# Swaps on a nanobody facing a toxin–antitoxin system toxin

The target is the cytotoxic translational repressor of a toxin–antitoxin stability system from *Mesorhizobium ephedrae*. The starting binder covers a surface built from one strand, E3 to Y6, and a helix that presents K8, L11, K12, M15 and R16, with R26 and E30 at the margin. It is a mixed surface: greasy patches at L11 and M15, ringed by basic side chains.

The binder is a nanobody. Its CDR2 supplies F52, which lies across K8, L11, K12 and M15, and D55 and D57, which form salt bridges with the lysines. Its CDR3 runs beside the strand, where G110 shares a backbone-to-backbone hydrogen bond with I4. Residues are numbered sequentially along each chain.

Structures and binding changes alike are a computational model's predictions, not observations. Each round is compared with the running best, the best-scoring design so far.

Target sequence: MKEIAYSKAALKALMRMPANTAALIRSKIEQYAREPETLANNVKTLAGMDGVLRLRVGDWRVVFTETGDVVAIIRVAPRGGAYE

Starting binder sequence: EVQLQASGGGLVQAGGSLRLSCAASGRTFGIYVMAWFRQAPGKEREFVTAIFLSDGDTSYTDSVKGRFTISRDNAKNTVYLEMNSLKPEDTAVYYCATIRLSSVNGRLAGILSYYWGQGTQVTVSS

A model of the two together, with the target as the first chain:
């Protein structure tokens, strides 16, 4: 299982959303870090942003990078919020 | 495990002020964030404010900006919430919470864990 590191911005976003939504997003991030192939259809590279990926969780998007054994969570935003 | 004691609630008229405190004891090592949430009757618990203990950075929900201030005690695992210009819609049970990161392979990373304290009632009459 890869390490998961959270940015301050991602933590702030998770705190502000409904608790059950935040729990689902955290569980999907952990699933990706453990078994990324199970979420392959939910992950895309962001256009024009080399090395930056997004994970789709319902109406939410998790923007992250992946370097070595670390999944670095940069931003969590609703669809159309931060990068669409 | 960590134990959180929230206090300072009460009944106050609209426009008034209250100061809440939250003391963390027991397993306090590795606490990354201390935060306040609130829950009005029949509503879901919502975020109010947080302070990041490493650098003192803060976050506030929009409805309390300019009215509420979170701060920490220099020598203690204690945070305060100064609530000014209180409105009836601020009426809720206020919960103190902590967020801890687990350490994996010596790095500050892992699964986010929320720990909740008892609530303290704030009632704002019109």
């Amino acid at each position: 299982m890869k390490e998961i590191a959270y940015s301050k911005a991602a933590l702030k976003a998770l705190m502000r959303m409904p608790a059950n939504t935040a729990a689902l997003i955290r569980s999907k991030i952990e699933q990706y870090a453990r078994e990324p192939e199970t979420l392959a259809n939910n992950v895309k590279t962001l256009a024009g942003m080399d090395g930056v990926l997004r994970l789709r969780v319902g109406d939410w998007r998790v923007v992250f990078t992946e370097t070595g054994d670390v999944v670095a969570i940069i931003r969590v935003a609703p669809r159309g919020g931060a990068y669409e | 495990e960590v134990q959180l004691q929230a206090s300072g609630g009460g009944l106050v008229q609209a426009g008034g002020s209250l100061r809440l405190s939250c003391a963390a004891s027991g397993r306090t090592f590795g606490i990354y964030v201390m935060a306040w949430f609130r829950q009005a009757p029949g509503k879901e618990r919502e975020f109010v404010t947080a302070i990041f203990l490493s650098d003192g950075d803060t976050s506030y929900t929009d409805s309390v900006k300019g009215r509420f201030t979170i701060s920490r005690d220099n020598a203690k695992n204690t945070v305060y919430l100064e609530m000014n210009s209180l409105k009836p819609e601020d009426t809720a049970v206020y919960y103190c919470a902590t967020i801890r990161l687990s350490s994996v392979n010596g790095r500050l990373a892992g699964i986010l864990s929320y720990y909740w304290g008892q609530g303290t009632q704030v009632t704002v009459s019109s």

## 1. R107F/L108Y/L112M

This triple swap in CDR3 scores above the starting design and becomes the running best. Before it, R107 only grazes V70 of the target and L108 has no steady partner. Afterwards F107 nestles among A5, Y6, S7, A72 and I74, while Y108 reaches K8 and L11 and pairs backbone to backbone with Y6. M112 keeps L112's contacts with Y6, L11 and R26, adds L14, and gains a hydrogen bond from its backbone to R26. The likely reason is the extra nonpolar contact, though the three swaps are not separated here.

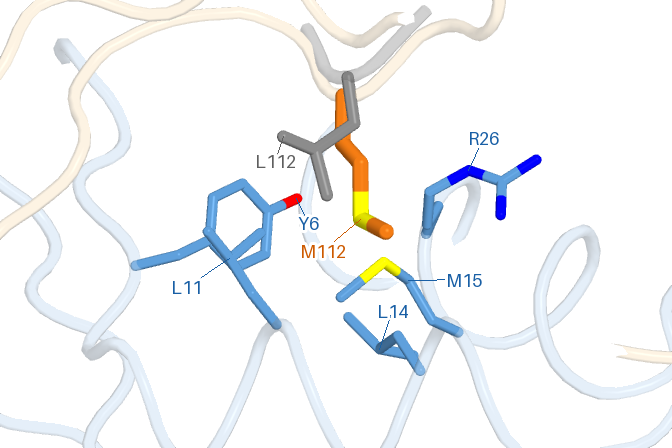
Close-up of L112M, with the old side chain in gray, the new one in orange and target residues Y6, L11, L14, M15 and R26 in blue. Only one of the repeated predictions is pictured each time, with dashes for its possible hydrogen bonds; the description keeps to bonds found in a majority of the models.

## 2. Y108D

Replacing this CDR3 tyrosine alone scores far below the running best, which stays as it is. D108 loses the contacts with K8 and L11 and the backbone pairing with Y6. Its neighbor F107 also lets go of Y6, S7 and A72, while Y32 in CDR1 picks up L11. Aspartate is small and charged, so it probably cannot replace the tyrosine ring against L11.

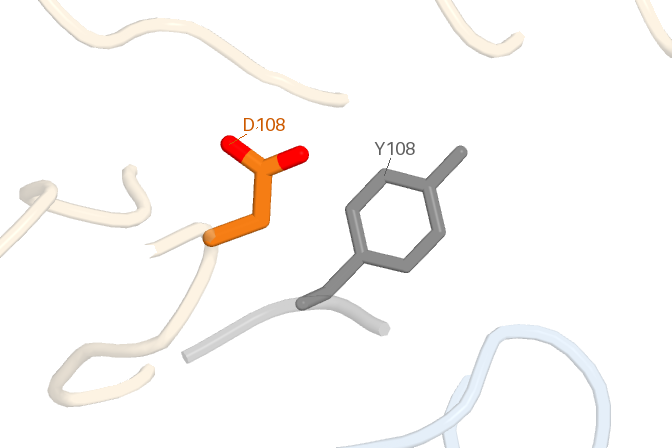
Close-up of Y108D, with the old binder laid onto the new pose and no target residue close enough to be drawn.

## 3. F107R/Y114I

The pair, both in CDR3, is predicted to be very harmful, and the running best is kept. F107R restores the starting residue, and with it the faint touch on V70 in place of the contacts with A5, Y6, S7, A72 and I74. Y114 has only loose contact with M15 and R26, and I114 keeps just a trace of the latter. M112 also loses its backbone hydrogen bond to R26. A charged arginine probably suits the mostly nonpolar site around F107 poorly, but the share owed to Y114I is unknown.

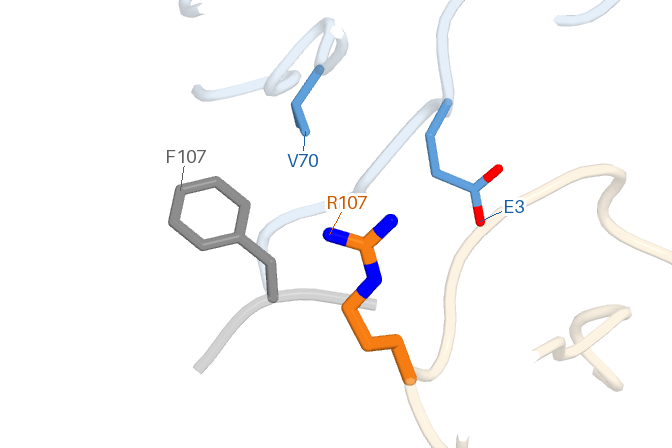
Close-up of F107R, with the old binder laid onto the new pose and target residues E3 and V70 drawn.

## 4. A109V

This single CDR3 swap outperforms the running best in silico and is carried forward. A109 sits loosely beside E3, I4 and A5 on the target's strand; V109 rests firmly against E3 and A5. Small contacts elsewhere disappear, V33 with M15 and F107 with A72. Valine's greater bulk probably fills space that alanine leaves open.

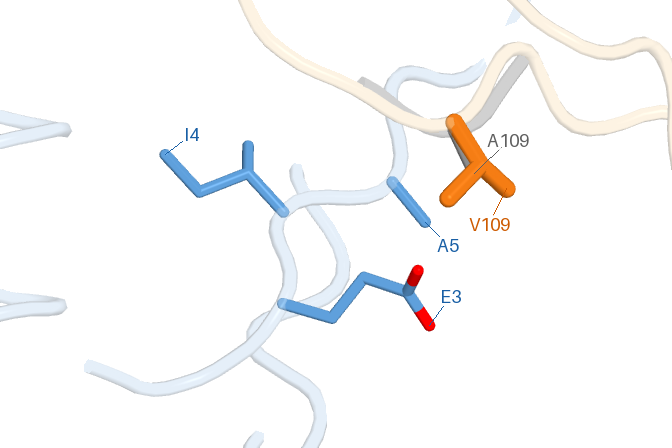
Close-up of A109V, with target residues E3, I4 and A5 drawn.

## 5. A50G/F52W/D55Y

Three CDR2 swaps together score far below the running best, so none is kept. G50 gives up A50's contact with M15. W52 still covers K8, K12 and M15 but leaves L11, and Y55 has no steady partner where D55 held a salt bridge with K8. Tyrosine has no negative charge to offer that lysine, a plausible part of the loss, but the round cannot divide the blame.

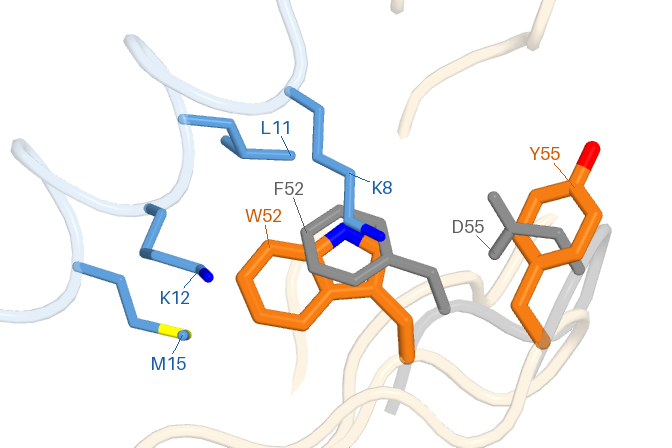
Close-up of F52W and D55Y, with target residues K8, L11, K12 and M15 drawn.

## 6. F107H/Y108W

Changing these adjacent CDR3 residues underperforms badly in silico, and the running best stands. Neither H107 nor W108 finds a steady partner, so the contacts with A5, Y6, S7 and I74, those with K8 and L11, and the backbone pairing with Y6 all go. F52 and L101 also lose L11, and V109 loses E3. The loop seems to have shifted as a whole, perhaps because the new rings differ in size and polarity from the old ones.

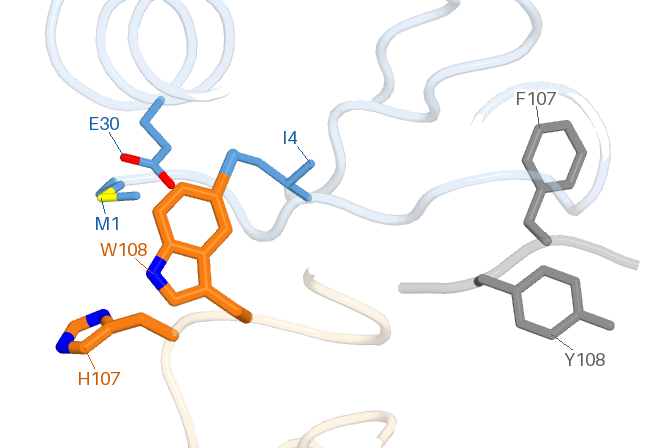
Close-up of Y108W and F107H, with the old binder laid onto the new pose and target residues M1, I4 and E30 drawn.

## 7. Y114V

Alone, this swap near the end of CDR3 is predicted to be very harmful and is dropped. Y114 has only light contact with M15 and R26, and V114 has none that lasts. M112 loses its backbone hydrogen bond to R26, although V33 gains M15. The large aromatic side chain may help hold the loop in place, since its own contacts look too slight to explain so large a drop.

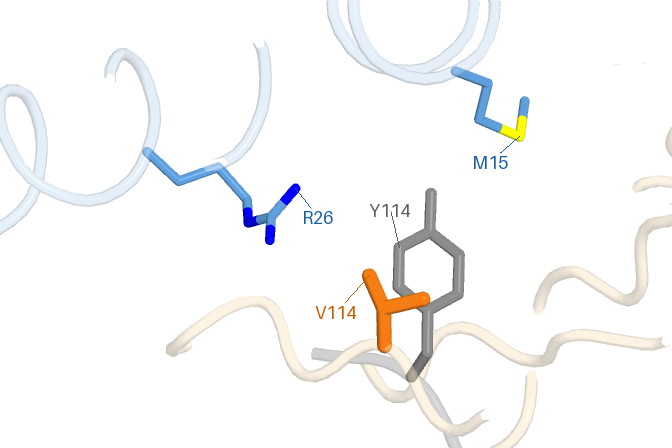
Close-up of Y114V, with target residues M15 and R26 drawn.

## 8. G106N/V109Q/G110L

This CDR3 triple scores far below the running best, which remains in place. N106 loses a faint touch on K8, and Q109 keeps E3 but not A5. L110 reaches Y6, yet the backbone pairing that G110 makes with I4 is gone. Leucine's added bulk may keep the loop from lying as close to the strand, but the effects of the three swaps stay entangled.

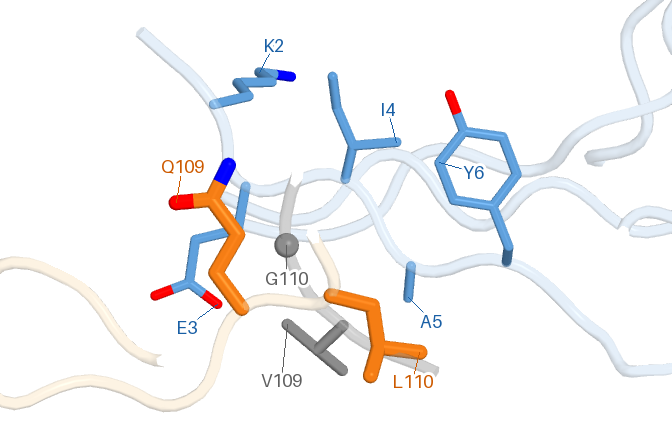
Close-up of V109Q and G110L, with target residues K2, E3, I4, A5 and Y6 drawn.

## 9. Y108W/V109A/M112L

Another CDR3 triple, this one is also predicted to be very harmful, and nothing is carried forward. W108 keeps the backbone pairing with Y6 and the contacts with K8 and L11, and even adds S7. A109 slips back to light contact with I4 and A5, and L112 drops L14 and the backbone hydrogen bond to R26. Alanine's smaller side chain is a likely contributor, but the contacts alone do not account for the size of the fall.

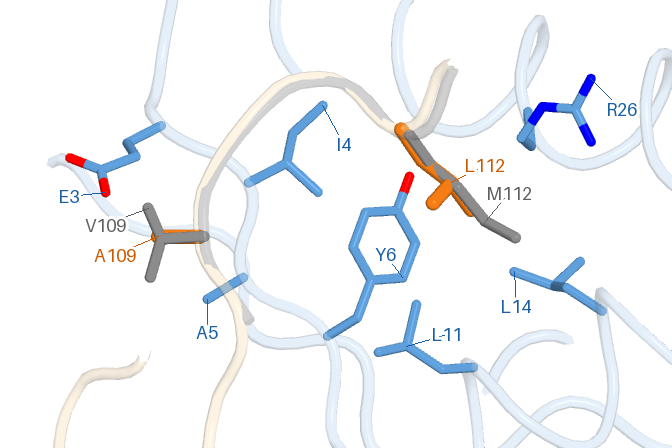
Close-up of M112L and V109A, with target residues E3, I4, A5, Y6, L11, L14 and R26 drawn.

## 10. V33L/I111E

One swap in CDR1 and one in CDR3 together score far below the running best, which is retained. L33 settles against M15, where V33 makes only light contact. I111 lies against E30, and E111 loses that contact; G110's backbone pairing with I4 and I99's contact with M15 vanish too. Placing glutamate near E30 probably sets two negative charges against each other, though V33L is not tested apart from it.

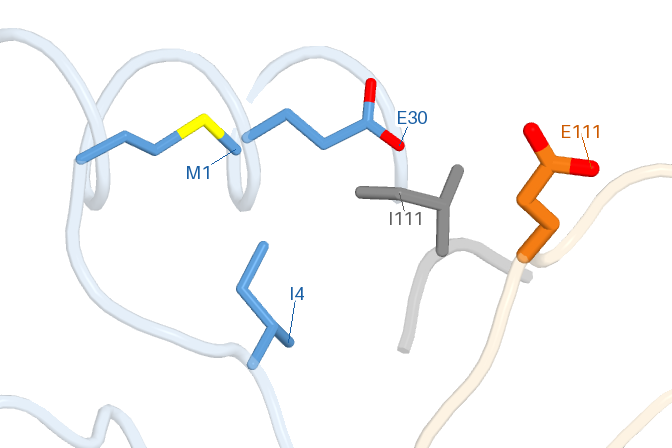
Close-up of I111E, with target residues M1, I4 and E30 drawn.

## 11. S59N

At this CDR2 position the swap is predicted to be harmless, scoring level with the running best, which stays unchanged. S59 rests against K12. N59 does so as well, adds R16, and forms hydrogen bonds with R16 and with the backbone of K12; T58 gains a backbone hydrogen bond to K12. The contacts do not explain why these additions bring no predicted benefit.

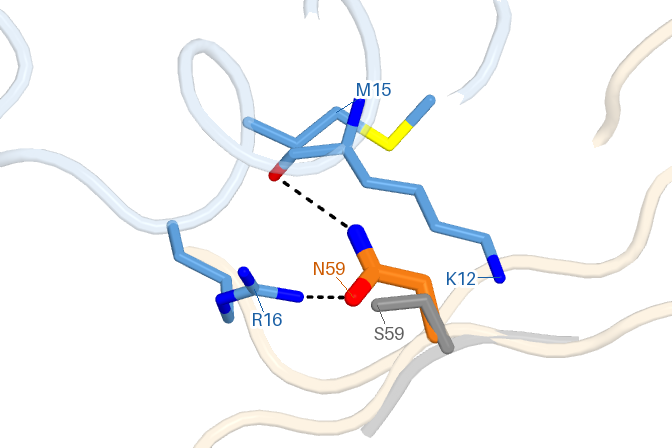
Close-up of S59N, with target residues K12, M15 and R16 drawn.

## 12. S59Q/F107V/I111A

Spread over CDR2 and CDR3, these swaps score far below the running best and are set aside. Q59 gains a hydrogen bond to the backbone of K12 and contact with R16. Meanwhile V107 keeps only a light touch on Y6, and A111 no longer reaches E30. Both CDR3 replacements are smaller than what they replace, which probably leaves gaps, but their effects are not separated.

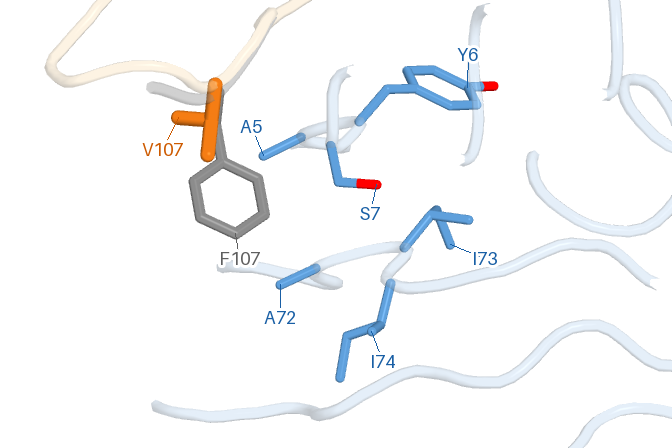
Close-up of F107V, with target residues A5, Y6, S7, A72, I73 and I74 drawn.

## 13. S113H

This CDR3 swap makes no real difference to the score, and the running best is kept. Neither S113 nor H113 has a steady partner on the target. V33 gains contact with M15 and S59 a hydrogen bond to R16, without visible profit. A side chain that points away from the target would be expected to matter little.

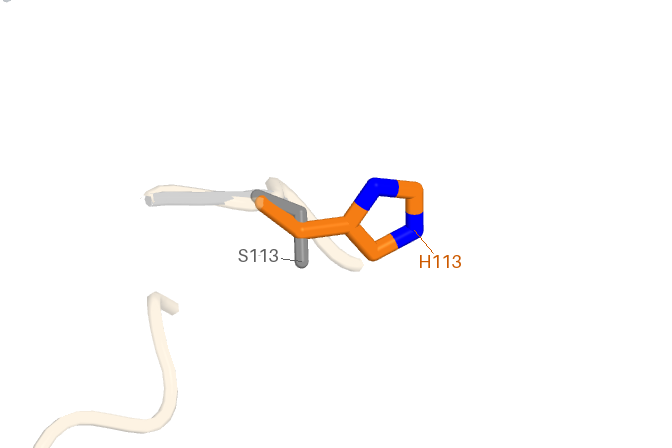
Close-up of S113H, with no target residue close enough to be drawn.

## 14. F52E/Y108V/G110F

Combining one CDR2 swap with two in CDR3 underperforms the running best by a wide margin in silico. In the running best, F52 covers K8, L11, K12 and M15, Y108 holds K8, L11 and the backbone of Y6, and G110 pairs with I4. The model cannot place the new complex reliably, so its contacts cannot be read. Removing two aromatic side chains at once probably weakens the grip on the helix.

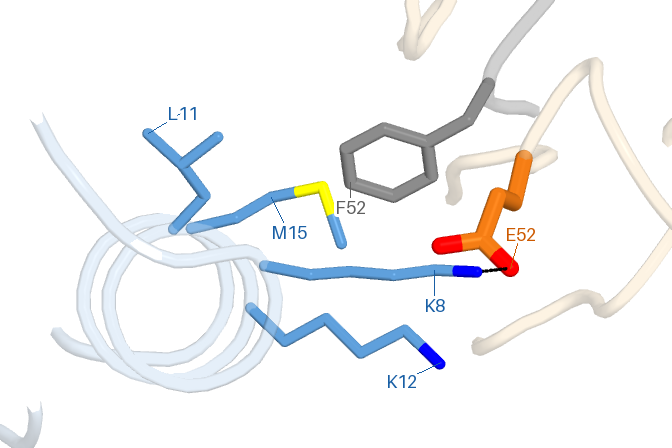
Close-up of F52E, with target residues K8, L11, K12 and M15 drawn.

## 15. F52P/Y108A

Swapping these two aromatics, one in CDR2 and one in CDR3, scores far below the running best, which holds. P52 has no steady partner. A108 keeps the backbone pairing with Y6 but loses K8 and L11, and the salt bridges from D55 and D57 to K8 disappear. Loss of aromatic surface is the probable cause; new contacts from Y32, V33 and E44 do not make up for it.

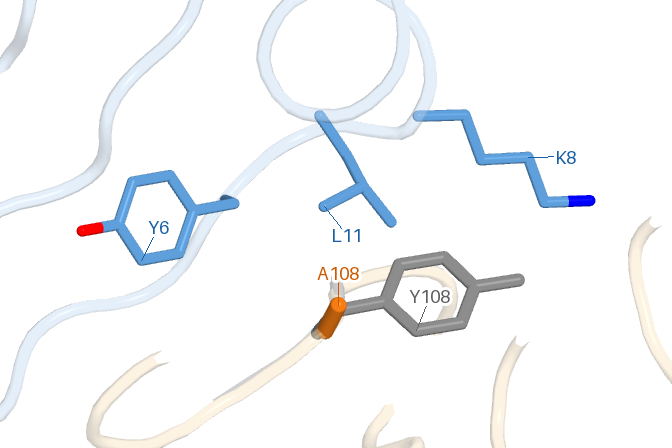
Close-up of Y108A, with target residues Y6, K8 and L11 drawn.

## 16. V109G

This lone CDR3 swap is predicted to be very harmful, and V109 stays. Where valine rests against E3 and A5, G109 has only light contact with I4 and A5. V33 gains M15, which does not compensate. Glycine has no side chain to fill the space beside the strand, the likeliest reason for the drop.

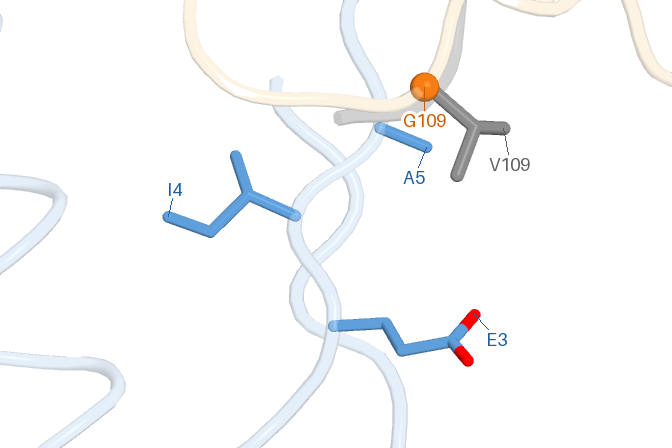
Close-up of V109G, with target residues E3, I4 and A5 drawn.

## 17. Y32A/S102T

A CDR1 swap and a CDR3 swap together score above the running best and replace it. None of the four side chains, old or new, has a steady partner on the target. The one recorded gain is V33 settling against M15, a contact that also appears in designs that score far lower. The contacts therefore do not explain the improvement, and the two swaps are not separated.

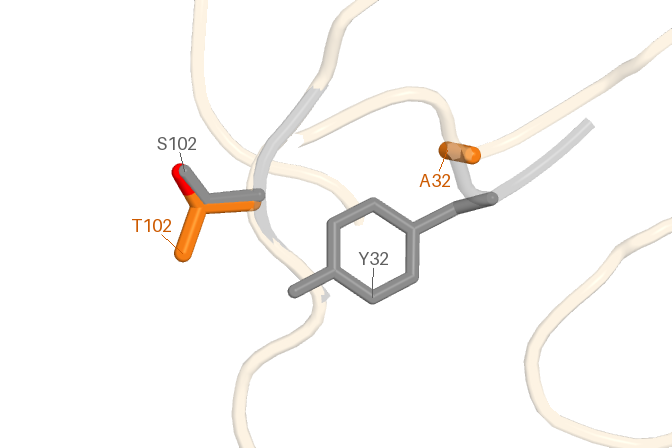
Close-up of Y32A and S102T, with no target residue close enough to be drawn.

## 18. F107Q

Tested alone, this CDR3 swap scores about level with the running best, which is left unchanged. Q107 keeps A5 but gives up Y6, S7 and I74. Glutamine is polar yet uncharged, which may be why the site tolerates it; the aromatic ring, at least, does not appear essential here.

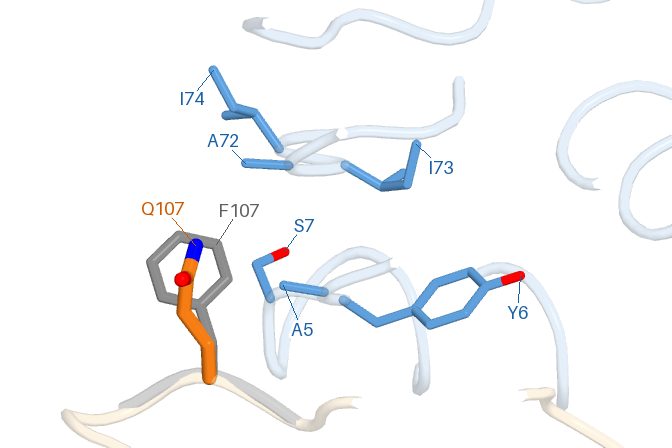
Close-up of F107Q, with target residues A5, Y6, S7, A72, I73 and I74 drawn.

## 19. A32H/F107K

This CDR1 and CDR3 pair scores below the running best, a plain drop rather than a large one. H32 touches nothing steadily, as A32 did before it. K107 has only faint contact with A5, Y6 and S7, while L101 gains Y6. Lysine's charge probably fits this mostly nonpolar site poorly, though A32H may contribute.

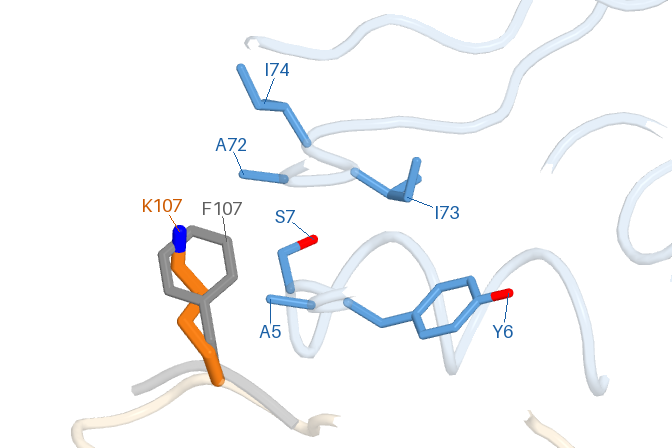
Close-up of F107K, with target residues A5, Y6, S7, A72, I73 and I74 drawn.

## The final design

The overall best is the design from round 17, which carries Y32A, S102T, R107F, L108Y, A109V and L112M. It scores far above the starting design, and its modelled interface is confident.

Final binder sequence: EVQLQASGGGLVQAGGSLRLSCAASGRTFGIAVMAWFRQAPGKEREFVTAIFLSDGDTSYTDSVKGRFTISRDNAKNTVYLEMNSLKPEDTAVYYCATIRLTSVNGFYVGIMSYYWGQGTQVTVSS

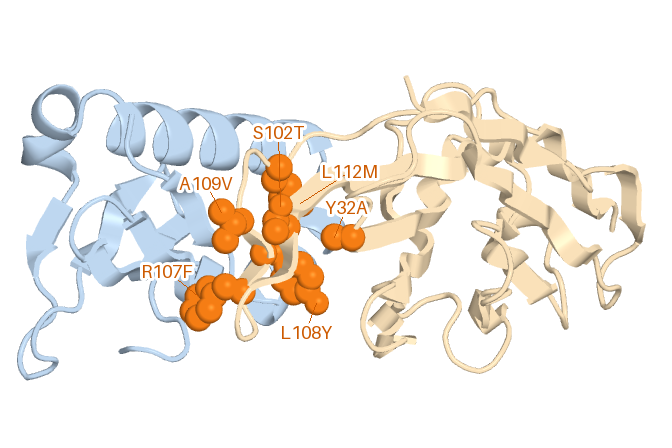
The whole final complex, with the target in pale blue, the binder in pale orange and the side chains that differ from the start as orange spheres.

## What this target wants from a binder

The predictions favor a CDR3 that lies along the E3 to Y6 strand and fills the space beside it. Position 109 gives the clearest lesson: valine scores above alanine and far above glycine, each tested alone, so a mid-sized nonpolar side chain suits it. At 108, tyrosine is favored for its reach to K8 and L11. Aspartate alone is very harmful there, while tryptophan, valine and alanine fail only in company. G110 is best left alone, since both larger replacements came in poor combinations.

Position 107 is more forgiving than its many contacts suggest. Phenylalanine and glutamine score alike, whereas the designs with arginine or lysine score lower, so a positive charge is best avoided, with the caution that each came with a second swap. Y114 deserves to stay despite its light contacts, because valine alone is very harmful. I111 beside E30 and M112 near L11, L14 and R26 look worth keeping, but their replacements were never tested alone.

On the helix, the predictions favor a broad aromatic at 52 over K8, L11, K12 and M15, and acids at 55 and 57 facing the lysines. Every design that changes F52 scores far lower, always with other swaps present; D55 was changed only once, in company, and D57 never. Position 59 accepts serine or asparagine equally, a reminder that extra hydrogen bonds need not raise a predicted score.